# Substitutions in a minibinder against Shew_1627

Target, the bacterial UPF0227 protein Shew_1627: MILYFHGFDATSPGNHEKMRQLQFVDPDVRLISYSTLHPKYDMQYLLNEVSRQLTQSDDPAPLAIGVGLGGYWAERIGFLNGLKTVMINPNLHPEDNMLGKIDRPEEYADIASKCVSQFREKHKGRGMCILSRQDEVHDNQAVASILAPFYPIVWDEEQRHKFPSLAAHLAEIKAFKEQQ

Starting design, a 93-residue minibinder: SDGDEELARELVNLLRQAMRMLAKAKEDRLARQVIRVIVRIVKVLFELFGTPAVRGAYEDAIKKAKEAFEDPKKGKKKLLKAARRFIEKLEGR

Structure prediction before any mutation:
Amino acid sequence: MILYFHGFDATSPGNHEKMRQLQFVDPDVRLISYSTLHPKYDMQYLLNEVSRQLTQSDDPAPLAIGVGLGGYWAERIGFLNGLKTVMINPNLHPEDNMLGKIDRPEEYADIASKCVSQFREKHKGRGMCILSRQDEVHDNQAVASILAPFYPIVWDEEQRHKFPSLAAHLAEIKAFKEQQ
Amino acid sequence: SDGDEELARELVNLLRQAMRMLAKAKEDRLARQVIRVIVRIVKVLFELFGTPAVRGAYEDAIKKAKEAFEDPKKGKKKLLKAARRFIEKLEGR
């Protein structure tokens, strides 16, 4: 089972395209649909919804995967549920990067805290980060500096922020999910 | 340190969120999954910030979590009480 966390643009056709590609890794790909607009509500919703989805599968190695803002959430929900996590161009600072896009971006500051770093230390070997060198939205060198102590960083030389094609990485994602 | 106090507070806030989810969980399967989340947070809190004075409350919370996992309808309230006491002991250390 793969739990897919969409980015800020929840209705982007690229979400369905990436989910289709992820069926090469595991045919059971499930969209985790959340508001993106209400961080405190989304935290409660995602904790509940992911816990519910996990009760509906016997997979011993479920994978959380997300792009952009979905990468932010996939990591945090993955920590709490003990899931392997793949982050693609993750938004590590949504309290800053969501200014002017939502009403209450400061709510991410209550969630985006030092405790994430302590969970990352315990999540070593259970996370993988894929970063676009051509990301026009995030400073992925800065993201790599934050995450490299905890997770392998896989650089992509072709994709931009939205990361429309996972094709070059599907085999590595599959190996990561299946690794004991 | 001040970084350690902030981390403990943030982990306690996550634990309180999971406790609210357990209080509202109507299905036993969902309750069991939330109990796993609670146990993960409680273990991390004790591992990072536990003292001999907190150990008794920690062990009680884990015991009540095992009982609530077997029978969420009967065990839920006792686990929530034990988790609140664990938080109180941890914060009052």
């Amino acid at each position: 089972m793969i739990l897919y966390f969409h980015g800020f643009d929840a209705t982007s056709p690229g979400n369905h395209e990436k989910m289709r590609q992820l069926q090469f890794v595991d045919p059971d790909v499930r969209l985790i649909s959340y508001s993106t607009l209400h961080p405190k509500y989304d935290m409660q919703y995602l904790l509940n919804e992911v816990s519910r989805q996990l009760t509906q599968s016997d997979d011993p190695a479920p994978l959380a995967i997300g792009v952009g803002l979905g990468g932010y959430w996939a990591e945090r929900i993955g920590f709490l549920n003990g899931l392997k996590t793949v982050m693609i161009n993750p938004n590590l600072h949504p309290e800053d990067n969501m200014l002017g896009k939502i009403d209450r971006p400061e709510e991410y500051a209550d969630i985006a805290s030092k405790c994430v770093s302590q969970f990352r230390e315990k999540h070593k070997g259970r996370g993988m980060c894929i970063l676009s060198r051509q990301d026009e939205v995030h400073d992925n060198q800065a993201v790599a500096s934050i995450l490299a102590p905890f997770y392998p960083i896989v650089w992509d030389e072709e994709q931009r922020h939205k990361f429309p094609s996972l094709a070059a990485h599907l085999a590595e994602i599959k190996a990561f999910k299946e690794q004991q | 340190s001040d970084g350690d106090e902030e981390l403990a507070r943030e982990l306690v806030n996550l634990l309180r969120q999971a406790m609210r989810m357990l209080a509202k969980a109507k299905e036993d399967r969902l309750a069991r999954q939330v109990i796993r989340v609670i146990v993960r947070i409680v273990k991390v809190l004790f591992e990072l910030f536990g003292t001999p004075a907190v150990r008794g409350a920690y062990e009680d919370a884990i015991k009540k979590a095992k009982e609530a996992f077997e029978d969420p309808k009967k065990g839920k309230k006792k686990l929530l009480k034990a988790a609140r006491r664990f938080i109180e002991k941890l914060e009052g250390r």

The site was mostly helical, and two binder helices lay against it. From binder helix 1, Glu6 formed a salt bridge with target Lys114, Leu7 and Leu11 met target Cys115, and Leu11 also reached target Phe119. Binder Met21 rested on target Leu47 and Asn48. From binder helix 2, Arg29, Leu30 and Gln33 lined the target stretch from Ser51 to Thr55, while Val37, Arg40 and Ile41 gathered around target Leu80. Further along, binder Val44 touched target Phe119 and Lys122, and binder Glu47 paired with that lysine.

All structures and binding effects here were computed, not measured. Each variant was made from the best design so far, called the template, and compared with it. Substitutions always refer to the binder.

## Val44→Leu/Glu47→Asp

The Val44→Leu/Glu47→Asp variant was predicted to bind the target better than the starting design. In helix 2, Val44 had touched target Phe119 and Lys122, whereas the leucine settled against Phe119. The shorter acid at 47 kept the salt bridge to target Lys122, and binder Gln17 gained a hydrogen bond to the backbone of target Gln44. Leucine may have covered the aromatic ring more fully, although neither substitution was tested alone. Both were carried into the template.

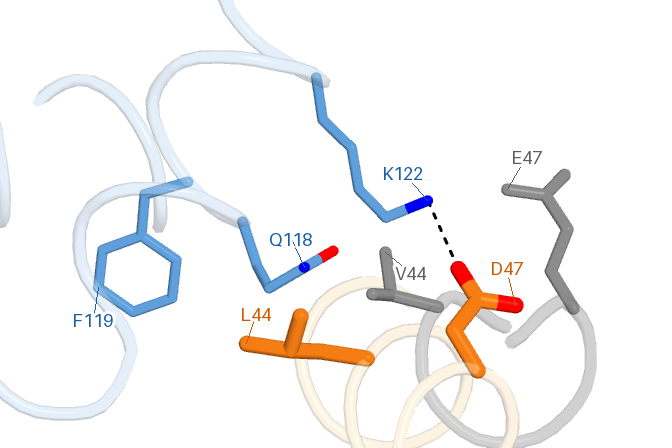
Val44→Leu/Glu47→Asp, with old side chains in gray, new ones in orange, and target Gln118, Phe119 and Lys122 in blue. These views use one predicted model apiece and draw its polar contacts as dashes; the discussion ignores those that don't recur across predictions.

## Leu7→Val/Leu44→Asp

Placed in the template, Leu7→Val/Leu44→Asp appeared highly unfavorable to predicted binding. Leu7 in helix 1 had lain against target Lys114 and Cys115, and binder Leu44 against target Phe119. The variant could not be placed reliably on the target. A carboxylate beside a phenyl ring was a plausible cost, as was the shorter reach of valine. The template was kept.

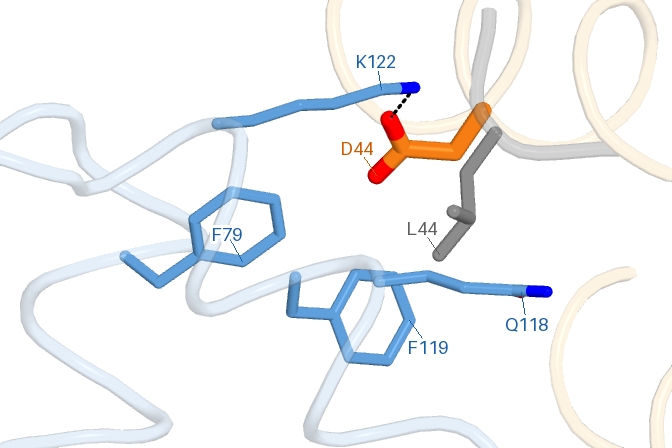
Leu44→Asp, shown with target Phe79, Gln118, Phe119 and Lys122.

## Glu6→Gly/Arg40→Leu

For Glu6→Gly/Arg40→Leu, predicted affinity was sharply down. Glu6 in helix 1 had paired with target Lys114, though close to the like charge of target Asp110, and Arg40 in helix 2 had leaned on target Leu80. No dependable binding arrangement emerged. Glycine removed the charge and may have loosened the helix, while leucine lacked arginine's length and polar tip. Neither was retained.

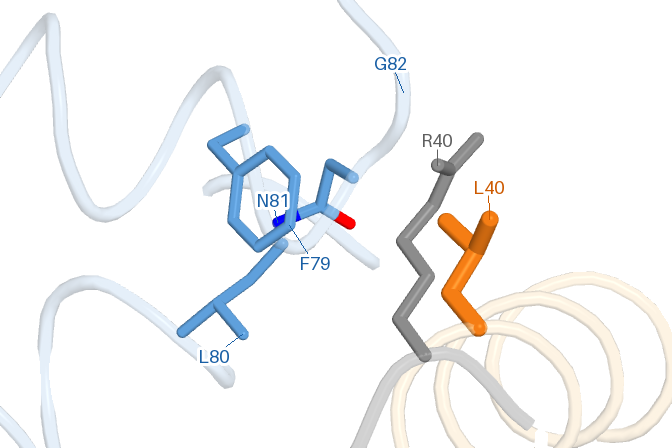
Arg40→Leu beside target Phe79, Leu80, Asn81 and Gly82.

## Glu6→Asp/Glu10→Gln

With Glu6→Asp/Glu10→Gln, the binder was expected to hold the target much less strongly. The shortened acid at 6 lost the salt bridge to target Lys114 and found no lasting partner. Position 10, a turn along helix 1, moved from target Asp110 to Leu47 as the binder docked differently. Both changes were chemically modest, suggesting that side-chain length or charge here helped set the orientation. The template stood.

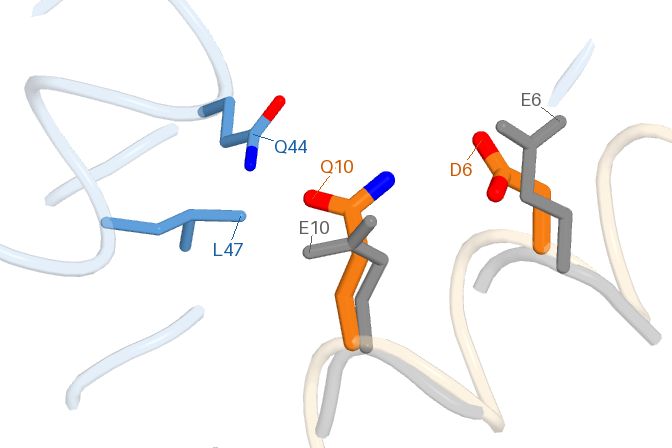
Glu6→Asp/Glu10→Gln with target Gln44 and Leu47, the template overlaid on the variant's pose.

## Glu10→Asn/Arg40→Gln

According to the model, Glu10→Asn/Arg40→Gln likely diminished binding a great deal. Binder Glu10 had touched target Asp110, but asparagine made no consistent contact. Glutamine at 40 still met target Leu80, and added packing against target Phe79 and a hydrogen bond to its backbone. The loss at 10 may have outweighed these gains, though the contacts alone did not explain so large a drop. The variant was set aside.

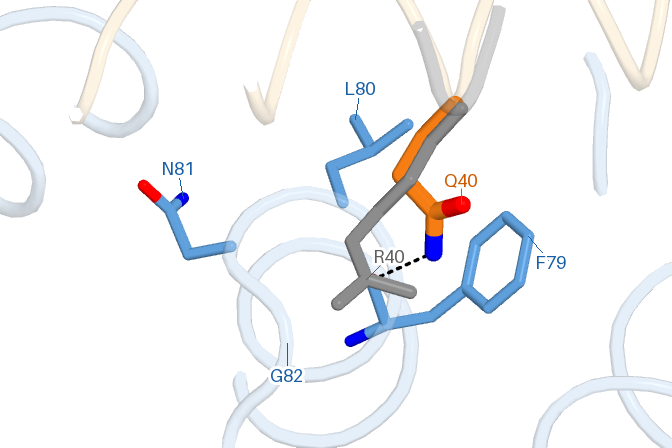
Arg40→Gln with target Phe79, Leu80, Asn81 and Gly82.

## Leu14→Met/Leu30→Ile

Once Leu14→Met/Leu30→Ile was introduced, binding was expected to fall far below that of the template. Leu14 in helix 1 had rested on target Met43, and Leu30 in helix 2 on target Ser51, Arg52 and Thr55. The variant's position on the target was uncertain. Both replacements were hydrophobic, so methionine's flexibility or isoleucine's branching near the backbone may have spoiled the fit. Both leucines stayed.

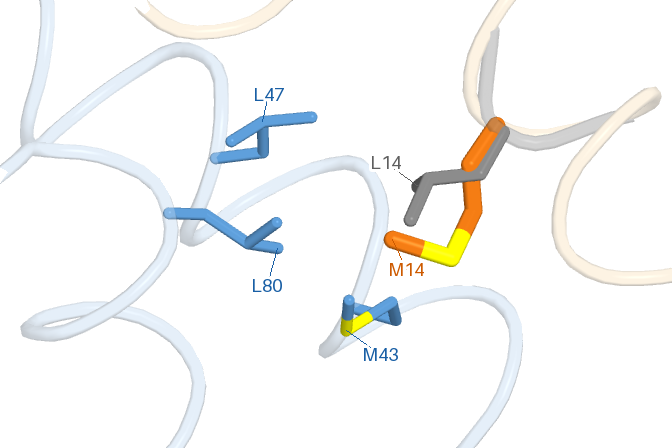
Leu14→Met near target Met43, Leu47 and Leu80, the variant overlaid on the template's pose.

## Leu7→Ile/Leu30→Phe

The Leu7→Ile/Leu30→Phe variant was predicted to bind far better than the template. Isoleucine at 7 kept target Lys114 and Cys115 and also reached Gln118. Phenylalanine at 30 gave up target Thr55 but stayed on Ser51 and Arg52, where a flat ring could plausibly lie along the arginine side chain.

Elsewhere, binder Glu10 gained packing against target Ala112 and hydrogen bonds to the backbone of target Ser113 and Lys114, while binder Gln17 lost its bond to the target Gln44 backbone. Closer seating of helix 1 may have contributed, but the credit could not be divided between the substitutions. This variant became the template.

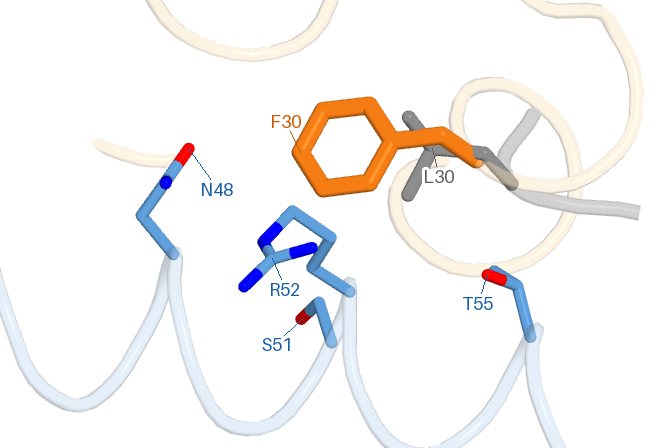
Leu30→Phe with target Asn48, Ser51, Arg52 and Thr55.

## Arg29→Thr/Gln33→Leu

In the new template, Arg29→Thr/Gln33→Leu seemed strongly unfavorable to modelled binding. Early in helix 2, Arg29 had formed a salt bridge with target Asp58 and a hydrogen bond to the backbone of target Thr55. Binder Gln33 had hydrogen-bonded to target Asn81. No trustworthy complex was obtained, perhaps because threonine lacked the reach and charge, and the leucine side chain could not hydrogen-bond. The pair was dropped.

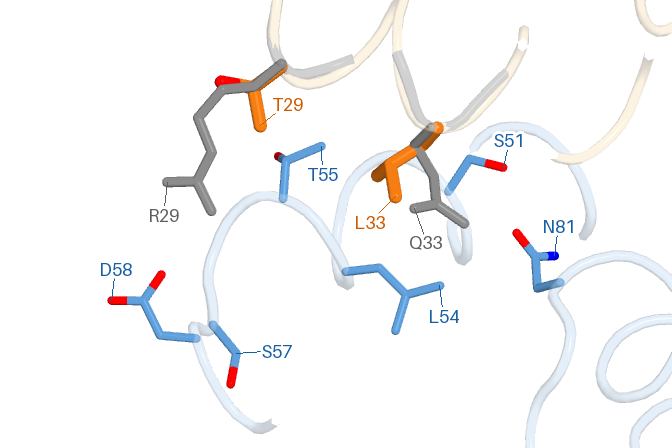
Arg29→Thr/Gln33→Leu with target Ser51, Leu54, Thr55, Asp58 and Asn81, the variant overlaid on the template's pose.

## Glu6→Tyr/Arg9→Glu

Computed affinity for Glu6→Tyr/Arg9→Glu was down by a wide margin. In helix 1, Glu6 had lain against target Lys114, and Arg9 had only grazed target Asp110. The binder shifted, placing the tyrosine on target Met43 and leaving the new glutamate without a regular partner. Removing an acid near the lysine while adding one near the aspartate may have disfavored the earlier arrangement. The template was unchanged.

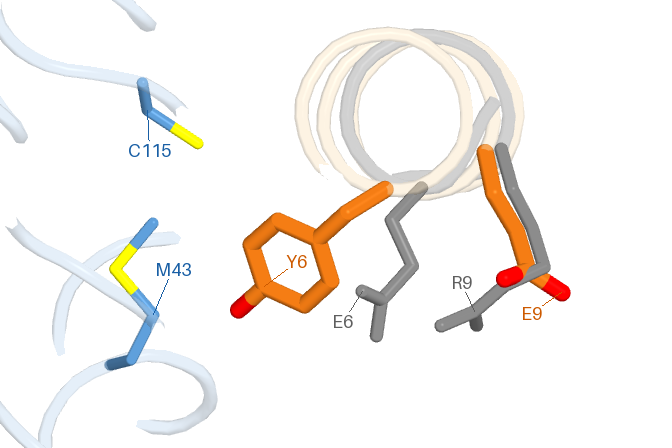
Glu6→Tyr/Arg9→Glu with target Met43 and Cys115, the template overlaid on the variant's pose.

## Arg29→Leu/Phe30→Gln

Edited by Arg29→Leu/Phe30→Gln, the binder was predicted to attach far less strongly. It sat differently, with leucine merely brushing target Asp58, where arginine had made a salt bridge. Glutamine kept none of the ring's packing against target Ser51 and Arg52. Losing charge and a broad nonpolar surface together probably released this end of helix 2. Neither change was adopted.

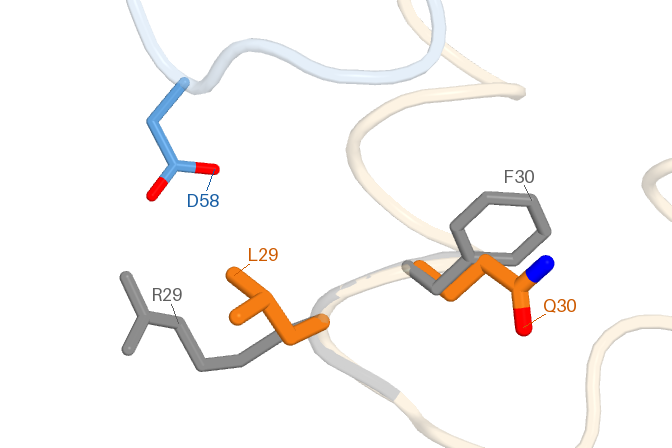
Arg29→Leu/Phe30→Gln with target Asp58, the template overlaid on the variant's pose.

## Gln33→Arg/Asp47→Trp

The model indicated that Gln33→Arg/Asp47→Trp likely weakened binding severely. In an altered pose, position 33 left target Ser51, Leu54 and Asn81 for target Thr55, Gln56 and Ser57, forming a salt bridge with Asp58. At the other end of helix 2, tryptophan touched target Lys122 but could not pair with its charge. The new salt bridge apparently did not make up for what was displaced, and the template remained.

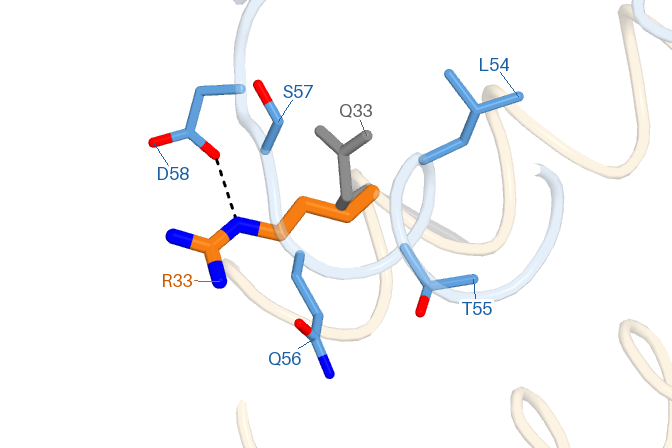
Gln33→Arg with target Leu54 through Asp58, the template overlaid on the variant's pose.

## Leu14→Phe/Phe30→Asp

With Leu14→Phe/Phe30→Asp in place, expected binding decreased steeply relative to the template. Binder Leu14 had fitted against target Met43 and Leu80, and binder Phe30 against target Ser51 and Arg52. The variant had no convincing docked position. A ring at 14 may have been too bulky, and aspartate offered little packing surface despite its possible attraction to target Arg52. Both were discarded.

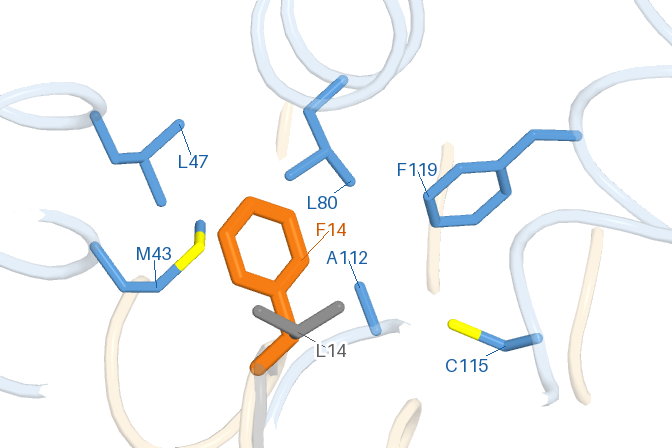
Leu14→Phe among target Met43, Leu47, Leu80, Cys115 and Phe119, the variant overlaid on the template's pose.

## Arg29→Lys/Phe30→Met

The Arg29→Lys/Phe30→Met variant was computed to bind much worse. Lysine preserved the salt bridge to target Asp58 but not the hydrogen bond to the target Thr55 backbone. Methionine left target Ser51 and Arg52 and only skimmed Thr55. In helix 1, Glu10 lost its packing against target Cys115, and Leu14 parted from target Leu80. Conserving charge and hydrophobicity seemed insufficient without the original shapes, and the template was retained.

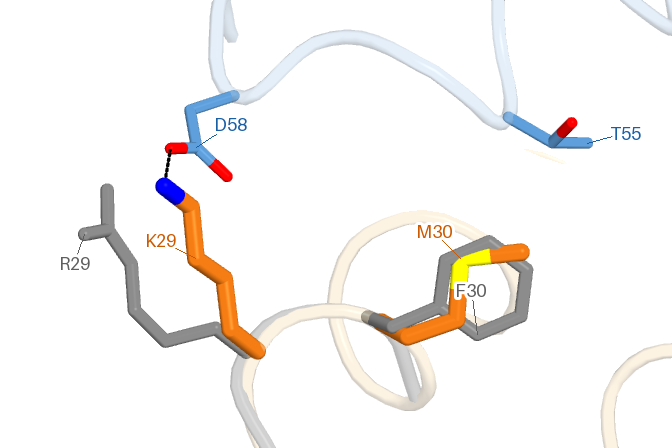
Arg29→Lys/Phe30→Met with target Thr55 and Asp58, the template overlaid on the variant's pose.

## Gly3→Asp/Glu10→Leu

Gly3→Asp/Glu10→Leu, set into the template, looked very unfavorable to predicted binding. Binder Glu10 had hydrogen-bonded to the backbone of target Ser113, Lys114 and Cys115, and to the Ser113 side chain. Leucine could not do so and lay on target Leu47 in a rearranged complex. Aspartate at 3 touched target Ser113 and Lys114, whereas glycine had made no lasting contact. Loss of the polar anchor at 10 was the likelier cause. Neither substitution was kept.

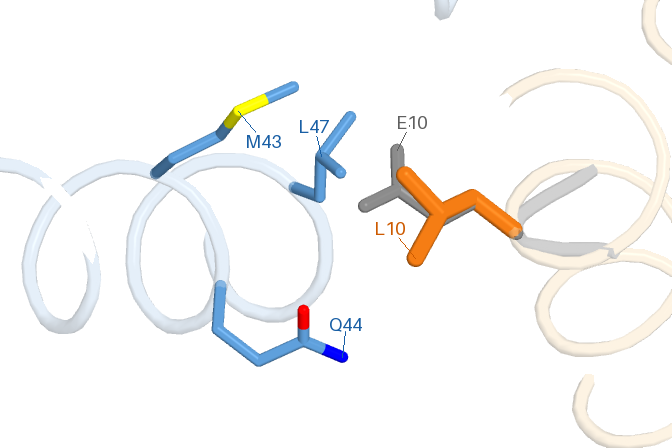
Glu10→Leu with target Met43, Gln44 and Leu47, the template overlaid on the variant's pose.

## Ile7→Asn/Leu14→Ser

For Ile7→Asn/Leu14→Ser, modelled affinity dropped heavily. Binder Ile7 had covered target Lys114, Cys115 and Gln118, and binder Leu14 had met target Met43 and Leu80. No well-defined complex was predicted. The polar replacements probably stripped helix 1 of much of its hydrophobic binding face. The template stood.

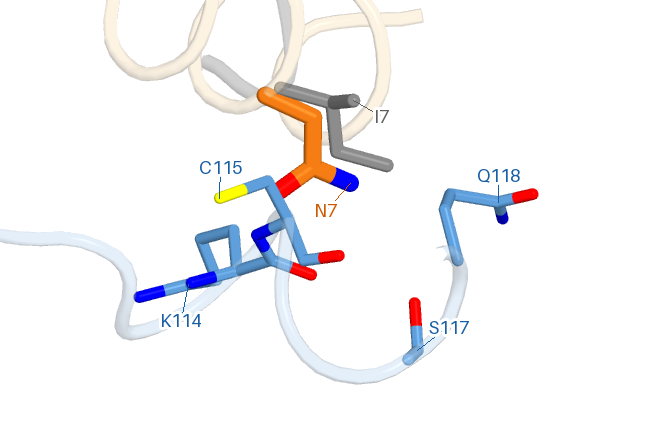
Ile7→Asn with target Lys114, Cys115, Ser117 and Gln118, the variant overlaid on the template's pose.

## Ile7→Glu/Lys26→Glu

Carrying Ile7→Glu/Lys26→Glu, the binder was expected to bind much more weakly. Glutamate at 7 kept target Lys114 and Cys115 and hydrogen-bonded to the Cys115 backbone, but lost Gln118. Binder Glu10 moved from target Ala112 to Asp110, giving up its bonds to the backbone of target Ser113 and Lys114. Binder Gln17 regained its bond to target Gln44, and binder Asp47 added packing against target Lys122.

Position 26, in a binder loop, had no stable target contact before or after. The disturbance around Glu10 was thus a plausible cause, though the added negative charge could also have mattered. The variant was dropped.

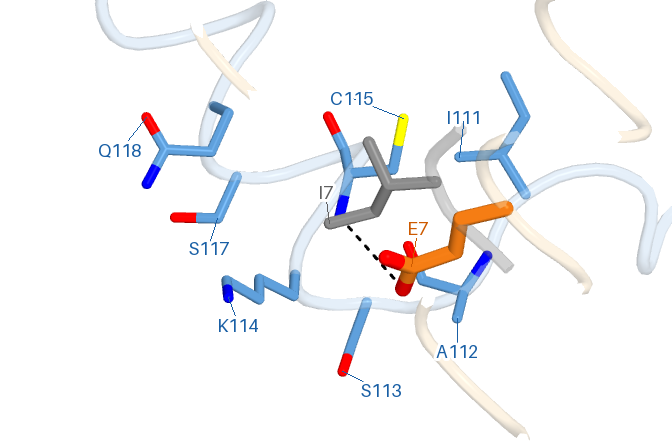
Ile7→Glu with target Ile111 through Cys115, Ser117 and Gln118.

## Leu44→Trp/Asp47→Glu

By the model's account, Leu44→Trp/Asp47→Glu likely reduced binding greatly. In this template, Leu44 touched target Phe79, Gln118, Phe119 and Lys122. Tryptophan kept the phenylalanines and reached target Leu80 but left the others, while glutamate at 47 maintained the salt bridge to target Lys122. Binder Leu11 lost target Phe119, and binder Val37 lost target Leu80, suggesting that the large indole crowded its neighbors away. The template was kept.

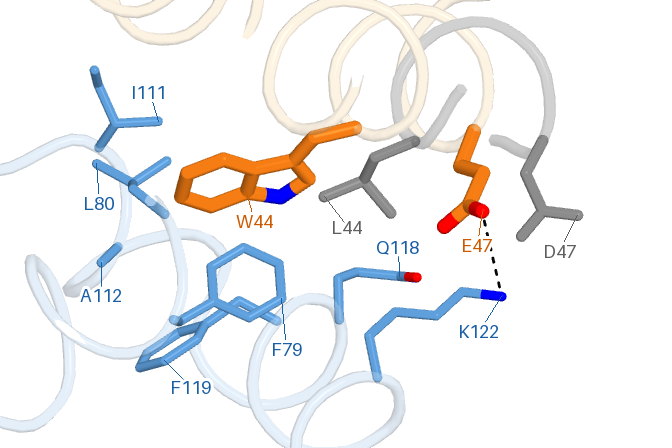
Leu44→Trp/Asp47→Glu with target Phe79, Leu80, Gln118, Phe119 and Lys122.

## Asp47→His/Leu48→Phe

Once Asp47→His/Leu48→Phe was made, binding was expected to decline far below the template's. Late in helix 2, Asp47 had paired with target Lys122, and Leu48 had rested on target Gln118. The variant could not be docked with any certainty. Histidine removed the negative charge, and phenylalanine may have been too large, but their effects were not separated. Neither was carried forward.

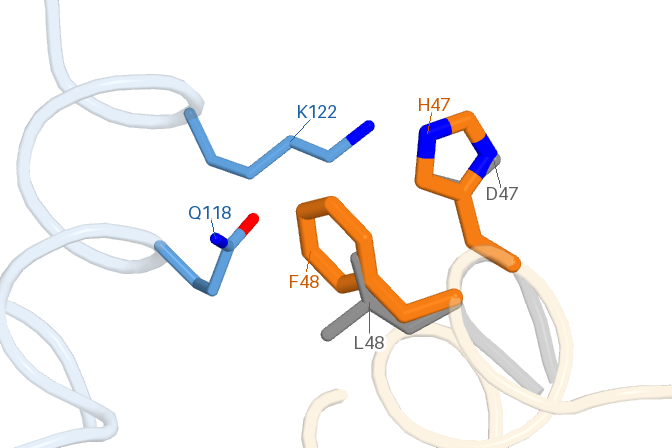
Asp47→His/Leu48→Phe with target Gln118 and Lys122, the variant overlaid on the template's pose.

## The final design and what the target favored

The best design carried Leu7→Ile/Leu30→Phe/Val44→Leu/Glu47→Asp. It was predicted to bind far better than the start, with a confidently modelled interface.

Final sequence: SDGDEEIARELVNLLRQAMRMLAKAKEDRFARQVIRVIVRIVKLLFDLFGTPAVRGAYEDAIKKAKEAFEDPKKGKKKLLKAARRFIEKLEGR

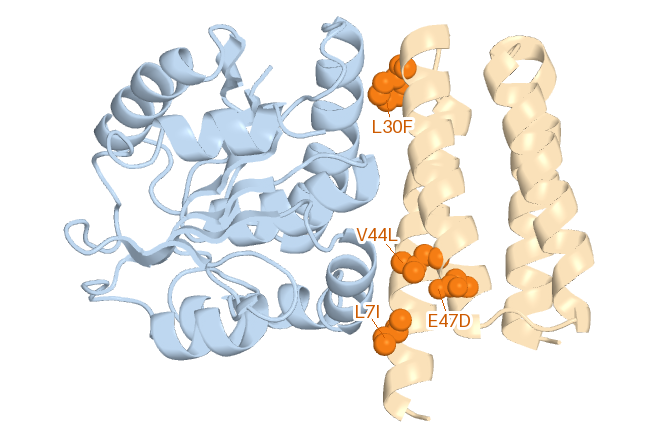
The whole final complex, with the target in pale blue, the binder in pale orange and side chains that differ from the start as orange spheres.

Because substitutions always came in pairs, preferences at single positions remained inferences. The predictions favored an aliphatic center on the binder: Ile7 and Leu11 at target Cys115, Leu14, Val37 and Ile41 around target Leu80, and Leu44 against target Phe79 and Phe119. Binder Gln17 and Met21 extended this surface over target Leu47, although they, like positions 11, 37 and 41, were never varied. An aromatic ring was favored at binder position 30, against target Ser51 and Arg52.

Around that center, the predictions favored polar binder residues of particular reach: Glu10 bonding to the target backbone from Ser113 to Cys115, Glu6 beside target Lys114, Arg29 spanning target Thr55 and Asp58, Gln33 at target Asn81, Arg40 by target Phe79 and Gly82, and an acid at 47 facing target Lys122. They disfavored variants with polar side chains at 7, 14, 30 or 44, added aromatic bulk at 14, 44 or 48, or no acid at 10 or 47. Even conservative pairs could be far worse in the model, so side-chain shape appeared to matter alongside charge and hydrophobicity.